# Side-chain changes in a minibinder for a MarR-type protein

The target, an HTH MarR-type domain-containing protein: MNPQESRAWLGLVSVSQLLPHALDSQLLRDSELTHFEFTVLSALYVAPDSTLRMSKLAEETAATLPRLSHVCTRMGKRNLLERVPSAEDKRATDVVLTSAGRRLFIRSIPKHIELVRKLVIDALTPAQLDALAEISEVIGARLEGYEPA

The starting design, a 93-residue minibinder: DDEDEDDRYELIAAIIFIFFFIIMRSDDGDEEDYREIIEEAREMVEEIFDNERVKRAANDFLDVIKDYSPEAVAEWAVYLIMLIAYFMRRRRR

The target site is mostly helical. One stretch presents the hydrophobic F105, I106, I109, P110 and I113, bordered by the positive R102, R103 and R107. Another offers Y45 and V46 and runs into a loop carrying P48 and D49. The acidic E60 and E144 complete the main features. The binder meets this surface with its helices 1, 3 and 4.

All structures and binding effects here come from computation rather than measurement. Each candidate is made from the current lead, the best design so far, and compared with it.

## Candidate 1: D60N and F61V

With D60N and F61V in helix 3, the design ranks worse. In the lead, binder D60 forms salt bridges with target R102 and R103 and a hydrogen bond to S99, while binder F61 rests on target I106. Asparagine removes the charge and valine shortens the hydrophobic reach. Either could matter, but the candidate has no reliable pose to inspect.

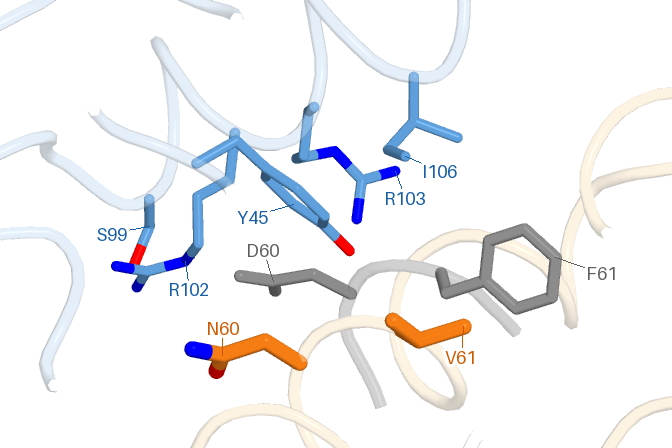
D60N and F61V near target Y45, S99, R102, R103 and I106, with old side chains gray, new ones orange and target residues blue. In every panel, a dashed line is a polar contact in that particular model; the text follows the consensus of the predictions, so the two can differ.

## Candidate 2: R53H and Y79K

Combining R53H with Y79K gives a design expected to be a much weaker binder. R53, in binder helix 3, lies against target D49, and Y79, in helix 4, covers target I109 and I113. The new contacts are uncertain, but lysine would bring a charge to a hydrophobic patch, and mostly neutral histidine would complement D49 less well.

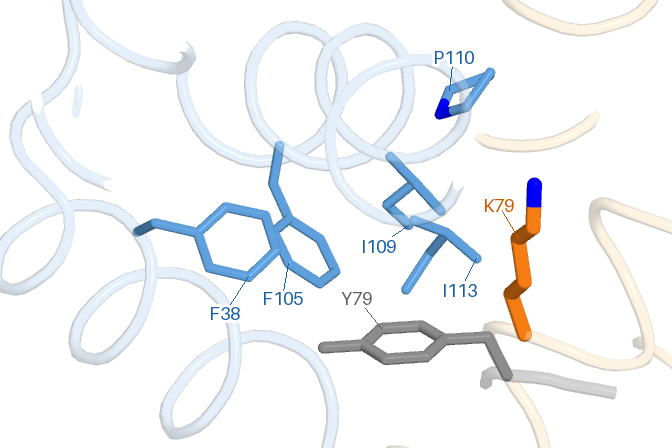
Y79K with target F38, F105, I109, P110 and I113.

## Candidate 3: D4E and D60N

The pairing of D4E and D60N ranks worse, and its placement is unresolved. D4E lengthens an acid in binder helix 1 that touches target P48. D60N again neutralizes the partner of target R102 and R103. Two setbacks sharing D60N suggest that its charge matters, although neither tests it alone.

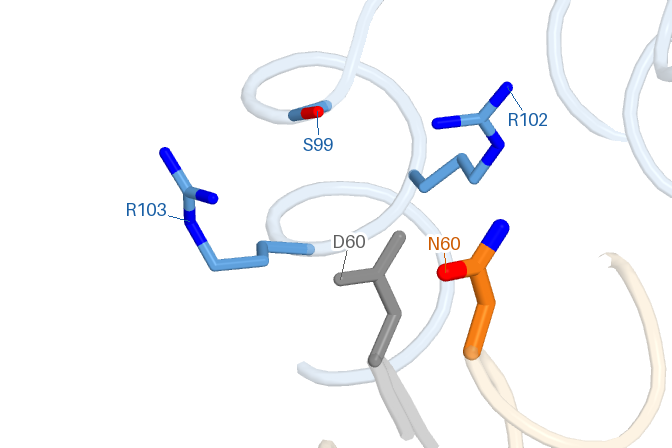
D60N with target S99, R102 and R103.

## Candidate 4: E75Q and L83V

E75Q and L83V, both in helix 4, are expected to make a far weaker binder. Glutamine cannot keep the salt bridge from binder E75 to target R117. Valine is shorter than L83, which nestles among target S42, V46 and F105, and it favors helices less. Without a dependable pose, the two effects stay unresolved.

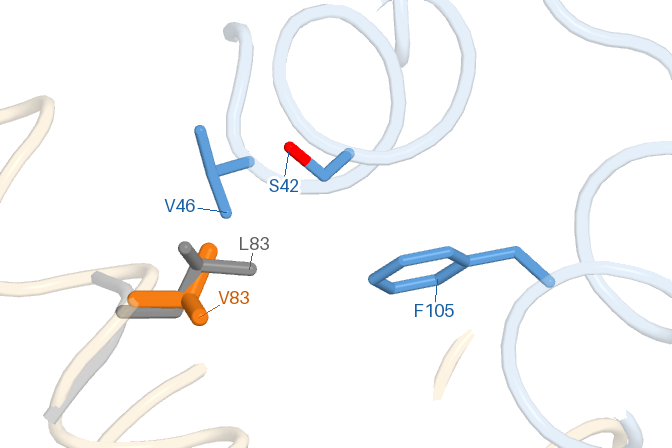
L83V with target S42, V46 and F105.

## Candidate 5: D7E and E75L

This candidate carries D7E and E75L, and it ranks far better. In helix 1, binder D7 only grazes target D49. The longer E7 reaches target P48 and hydrogen-bonds to the backbone of D49, despite lying near that residue's like charge. In helix 4, L75 gives up the salt bridge to target R117 and instead lies against P110 and I113.

Elsewhere, binder R91 meets target L52, and binder R56 no longer crowds the positive target R102. A better fit to the loop and wider hydrophobic coverage could each contribute. Both changes enter the current lead.

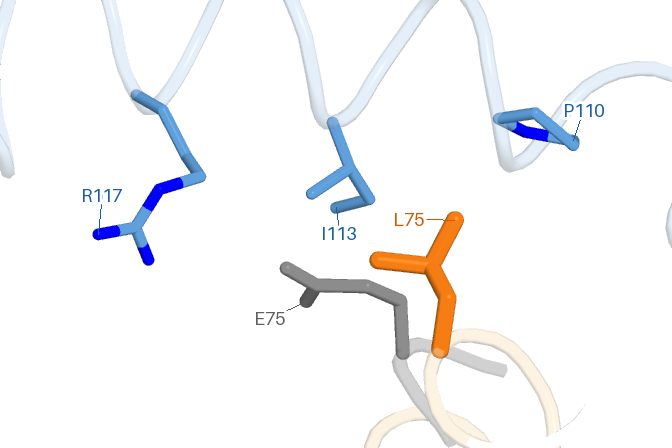
E75L with target P110, I113 and R117.

## Candidate 6: I22L and N59D

After I22L and N59D, the ranking is about the same. Neither position, in helices 1 and 3 respectively, holds a steady target contact before or after. Binder D63 gains a salt bridge to target R103, but an added contact need not improve a design. The lead stays.

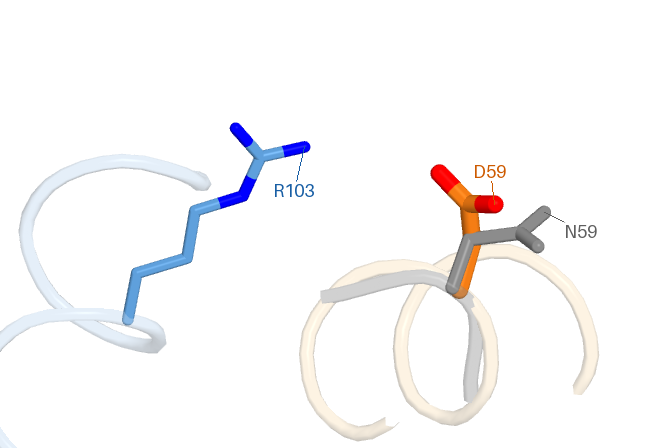
N59D with target R103.

## Candidate 7: R56K and L75N

Introducing R56K and L75N produces a design expected to be a much weaker binder. In helix 3, binder K56 hydrogen-bonds to target S99, which R56 only brushed, and binder D63 pairs with target R103. However, N75 loses leucine's contacts with target P110 and I113. Binder W76 also loses its hydrogen bond to the target I106 backbone, and R91 leaves target L52. The new polar contacts apparently cannot repay these losses along helix 4.

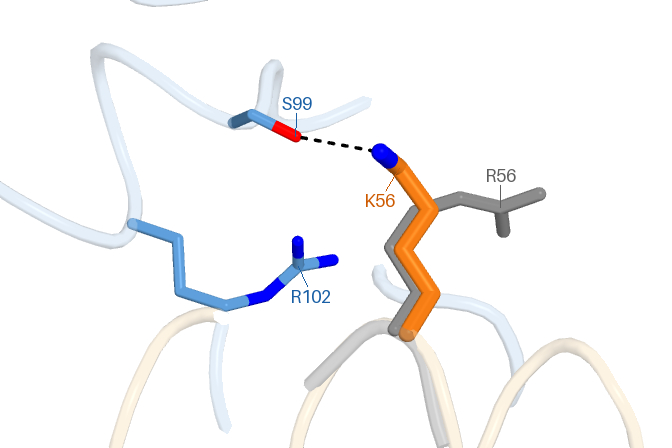
Binder R56K with target S99 and R102.

## Candidate 8: R56Y and Y79I

The design with R56Y and Y79I ranks far worse and has no trustworthy pose. Binder R56 has little contact to lose, though tyrosine might fit poorly there. Isoleucine keeps position 79 hydrophobic but lacks the broad ring that spans target I109 and I113, so shape may matter as well as hydrophobicity.

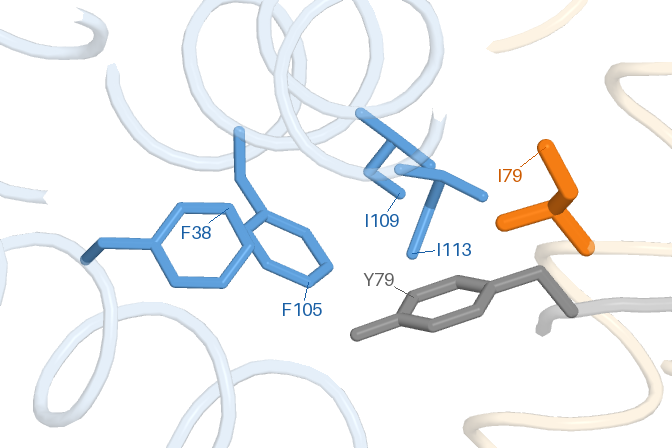
Y79I with target F38, F105, I109 and I113.

## Candidate 9: E7R and V64Y

A far weaker binder is expected from E7R with V64Y. Arginine might seem a good neighbor for target D49, but it replaces the glutamate that bonds to that residue's backbone. In helix 3, binder V64 fits against target R103, I106 and R107, where tyrosine may be too bulky. No clear pose emerges to test either idea.

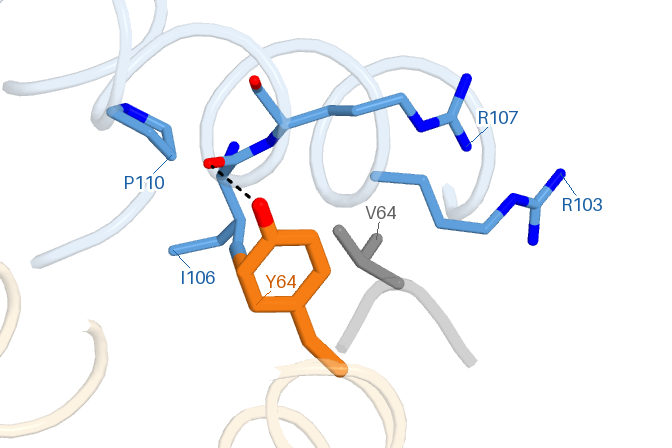
V64Y with target R103, I106, R107 and P110.

## Candidate 10: L83W and R91F

Two aromatic changes in helix 4, L83W and R91F, leave the design ranking far worse. In the lead, binder L83 contacts target V46 and F105. Binder R91 forms a salt bridge with target E60, bonds to the A43 backbone, and touches A47 and L52. The new arrangement is uncertain, but tryptophan could overfill leucine's space, and phenylalanine can make neither polar interaction.

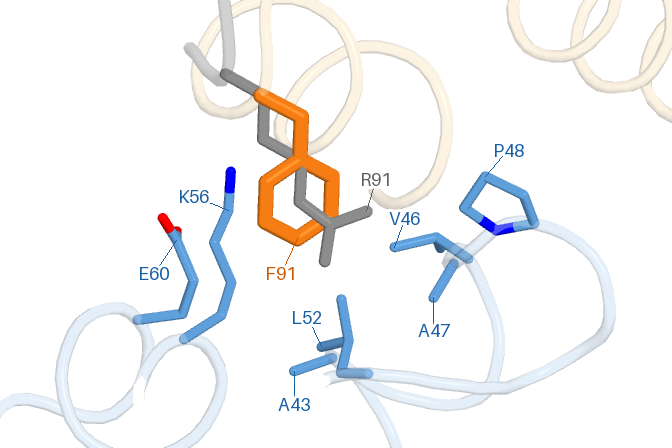
R91F with target A43, V46, A47, P48, L52, K56 and E60.

## Candidate 11: R8W and R91E

R8W together with R91E is expected to give a much weaker binder, with no settled placement. Tryptophan substitutes a rigid ring system for the flexible helix 1 arginine lying on target P48. R91E reverses the charge facing target E60, plausibly turning attraction into repulsion.

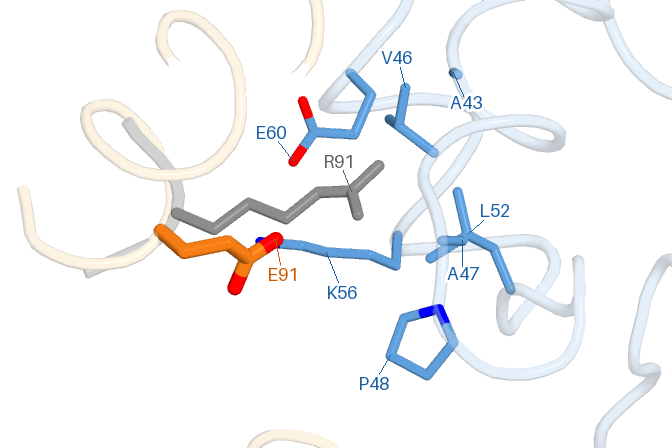
R91E with target A43, V46, A47, P48, L52, K56 and E60.

## Candidate 12: V64Y and Y79T

When V64Y accompanies Y79T, the design ranks far worse and cannot be placed reliably. Tyrosine again enlarges the side chain facing target R103, I106 and R107, while small, polar threonine would cover little of target I109 and I113. Both positions have featured in earlier losses, so either change may be responsible.

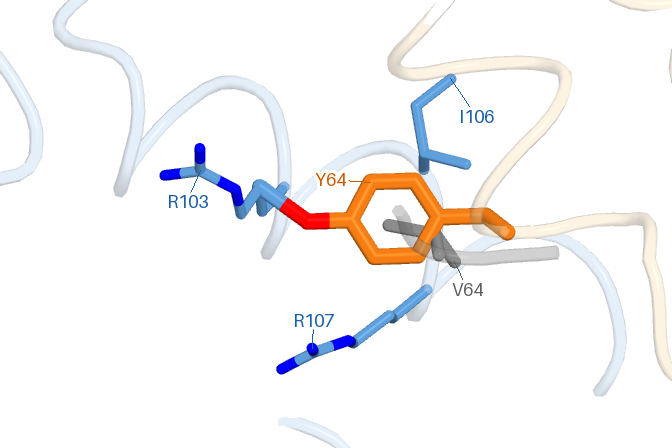
V64Y with target R103, I106 and R107.

## Candidate 13: A74K and W76Q

With A74K and W76Q in helix 4, the candidate is expected to be a stronger binder. Position 74 has no steady target contact in either form. Binder Q76 preserves tryptophan's hydrogen bond to the target I106 backbone and its contacts with I106, I109 and P110, since glutamine also offers an NH donor.

The surroundings shift. Binder L11 gains target Y45, and binder Y68 gains target R107 and P110. Meanwhile, binder L75 loses target I113, I84 loses target V46, and R91 loses its bond to target A43. The smaller glutamine may let the binder settle differently, though lysine could also contribute. Both changes are carried forward in the new lead.

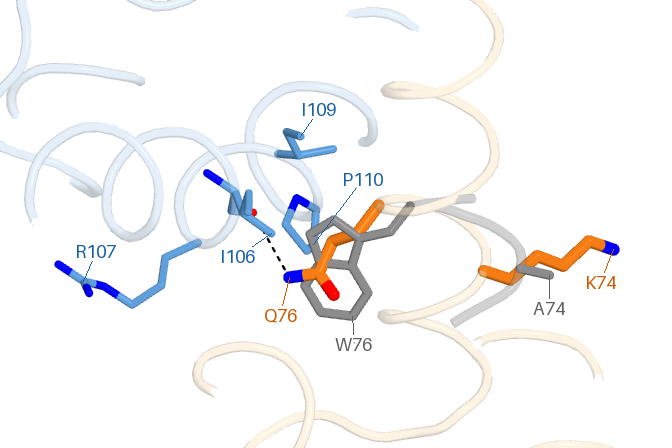
W76Q and A74K with target I106, R107, I109 and P110.

## Candidate 14: R8I and L80I

The isoleucine changes R8I and L80I rank far worse. Binder R8 contacts target P48, while L80, in helix 4, sits among target Y45, F105, I106 and I109. Isoleucine branches closer to the backbone than leucine and could disturb that fit, but the pose is too uncertain to tell.

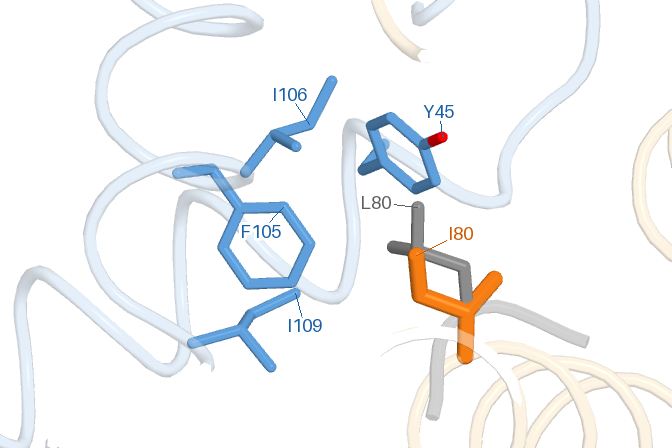
L80I with target Y45, F105, I106 and I109.

## Candidate 15: I23M and R53G

I23M and R53G leave the ranking essentially unchanged. Position 23, in helix 1, stays out of steady contact. Binder G53 gives up arginine's salt bridge with target D49, and binder E7 loses its bond to the D49 backbone. These interactions appear dispensable here, for reasons the contacts do not reveal. Neither change is kept.

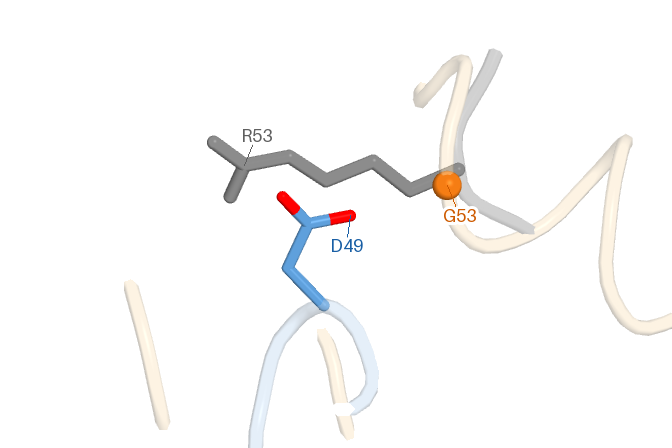
R53G with target D49.

## Candidate 16: R8I and R91A

The candidate bearing R8I and R91A is expected to be a far weaker binder. It shortens the side chain on target P48 and removes the salt bridge from binder R91 to target E60. No convincing pose remains. Lost charge pairing would fit all the R91 variants, but R8I is an equally possible cause here.

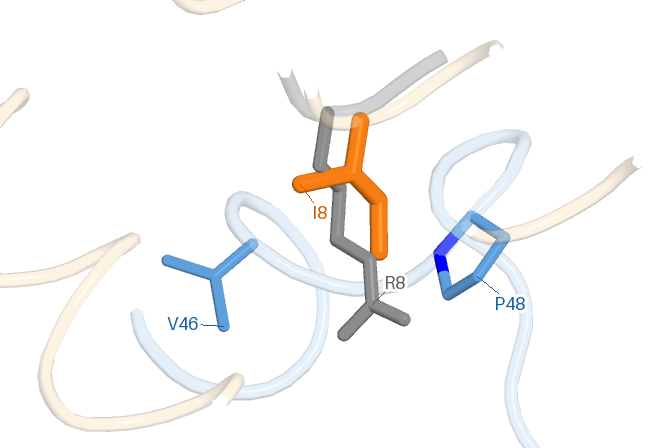
R8I with target V46 and P48.

## Candidate 17: V78E and F87K

With V78E and F87K in helix 4, the design ranks about level with the lead. Position 78 has no steady target contact either way. Binder K87 retains phenylalanine's contact with target V46 and adds a salt bridge to E60, while binder R8 gains a bond to the V46 backbone. Lysine's long carbon chain seems an adequate substitute for the ring, but the lead stands.

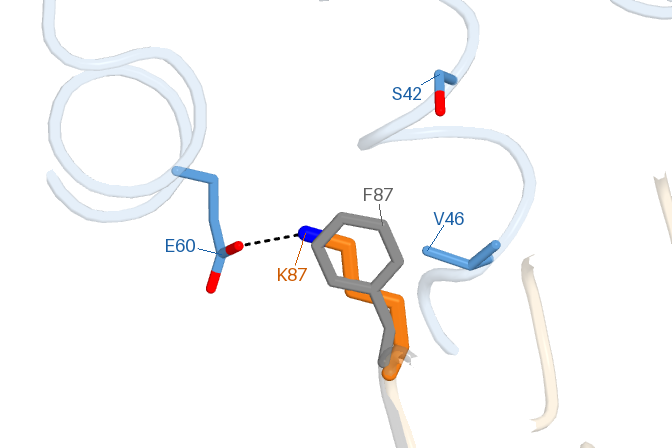
F87K with target S42, V46 and E60.

## Candidate 18: R8I and F87K

Pairing R8I with F87K ranks far worse. Binder I8 still touches target P48, and K87 touches target V46, now without the E60 salt bridge. Binder I84 regains target V46 and R91 bonds to the A43 and V46 backbones, but binder L11 loses target Y45. These contacts hardly explain so large a drop. Since F87K was tolerated alongside V78E, R8I is the likelier cause.

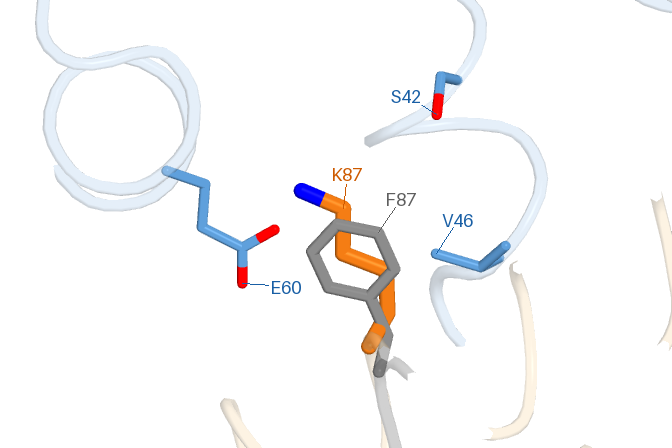
F87K with target S42, V46 and E60.

## The final design

The overall best is candidate 13, carrying D7E, A74K, E75L and W76Q. It ranks far better than the start, and its interface is predicted with confidence.

Its sequence: DDEDEDERYELIAAIIFIFFFIIMRSDDGDEEDYREIIEEAREMVEEIFDNERVKRAANDFLDVIKDYSPEAVKLQAVYLIMLIAYFMRRRRR

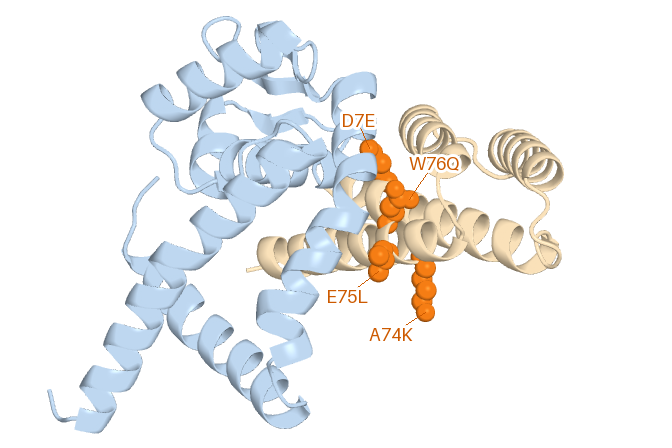
The whole final complex, with the target pale blue, the binder pale orange and side chains that differ from the start as orange spheres.

## What this target wants

The predictions favor a largely hydrophobic helix 4 face, with binder L75 on target P110, Y79 across I109 and I113, and L80 and L83 between the surfaces around V46 and F105. At binder position 76, glutamine suffices to bond to the target I106 backbone. Helix 3 supports this core with F61 and a compact V64.

Around the core, the predictions favor an acid at binder position 60 for target R102 and R103, and arginine at 91 for target E60. At the target's P48 loop, they favor binder E7 and R8. Binder positions 53 and 87 appear more forgiving.

Because the changes come in pairs, individual preferences remain inferences. The pattern argues against asparagine at binder position 75, losing the ring at 79, adding bulk at 64, reshaping the leucines at 80 and 83, neutralizing D60, or replacing R8 or R91.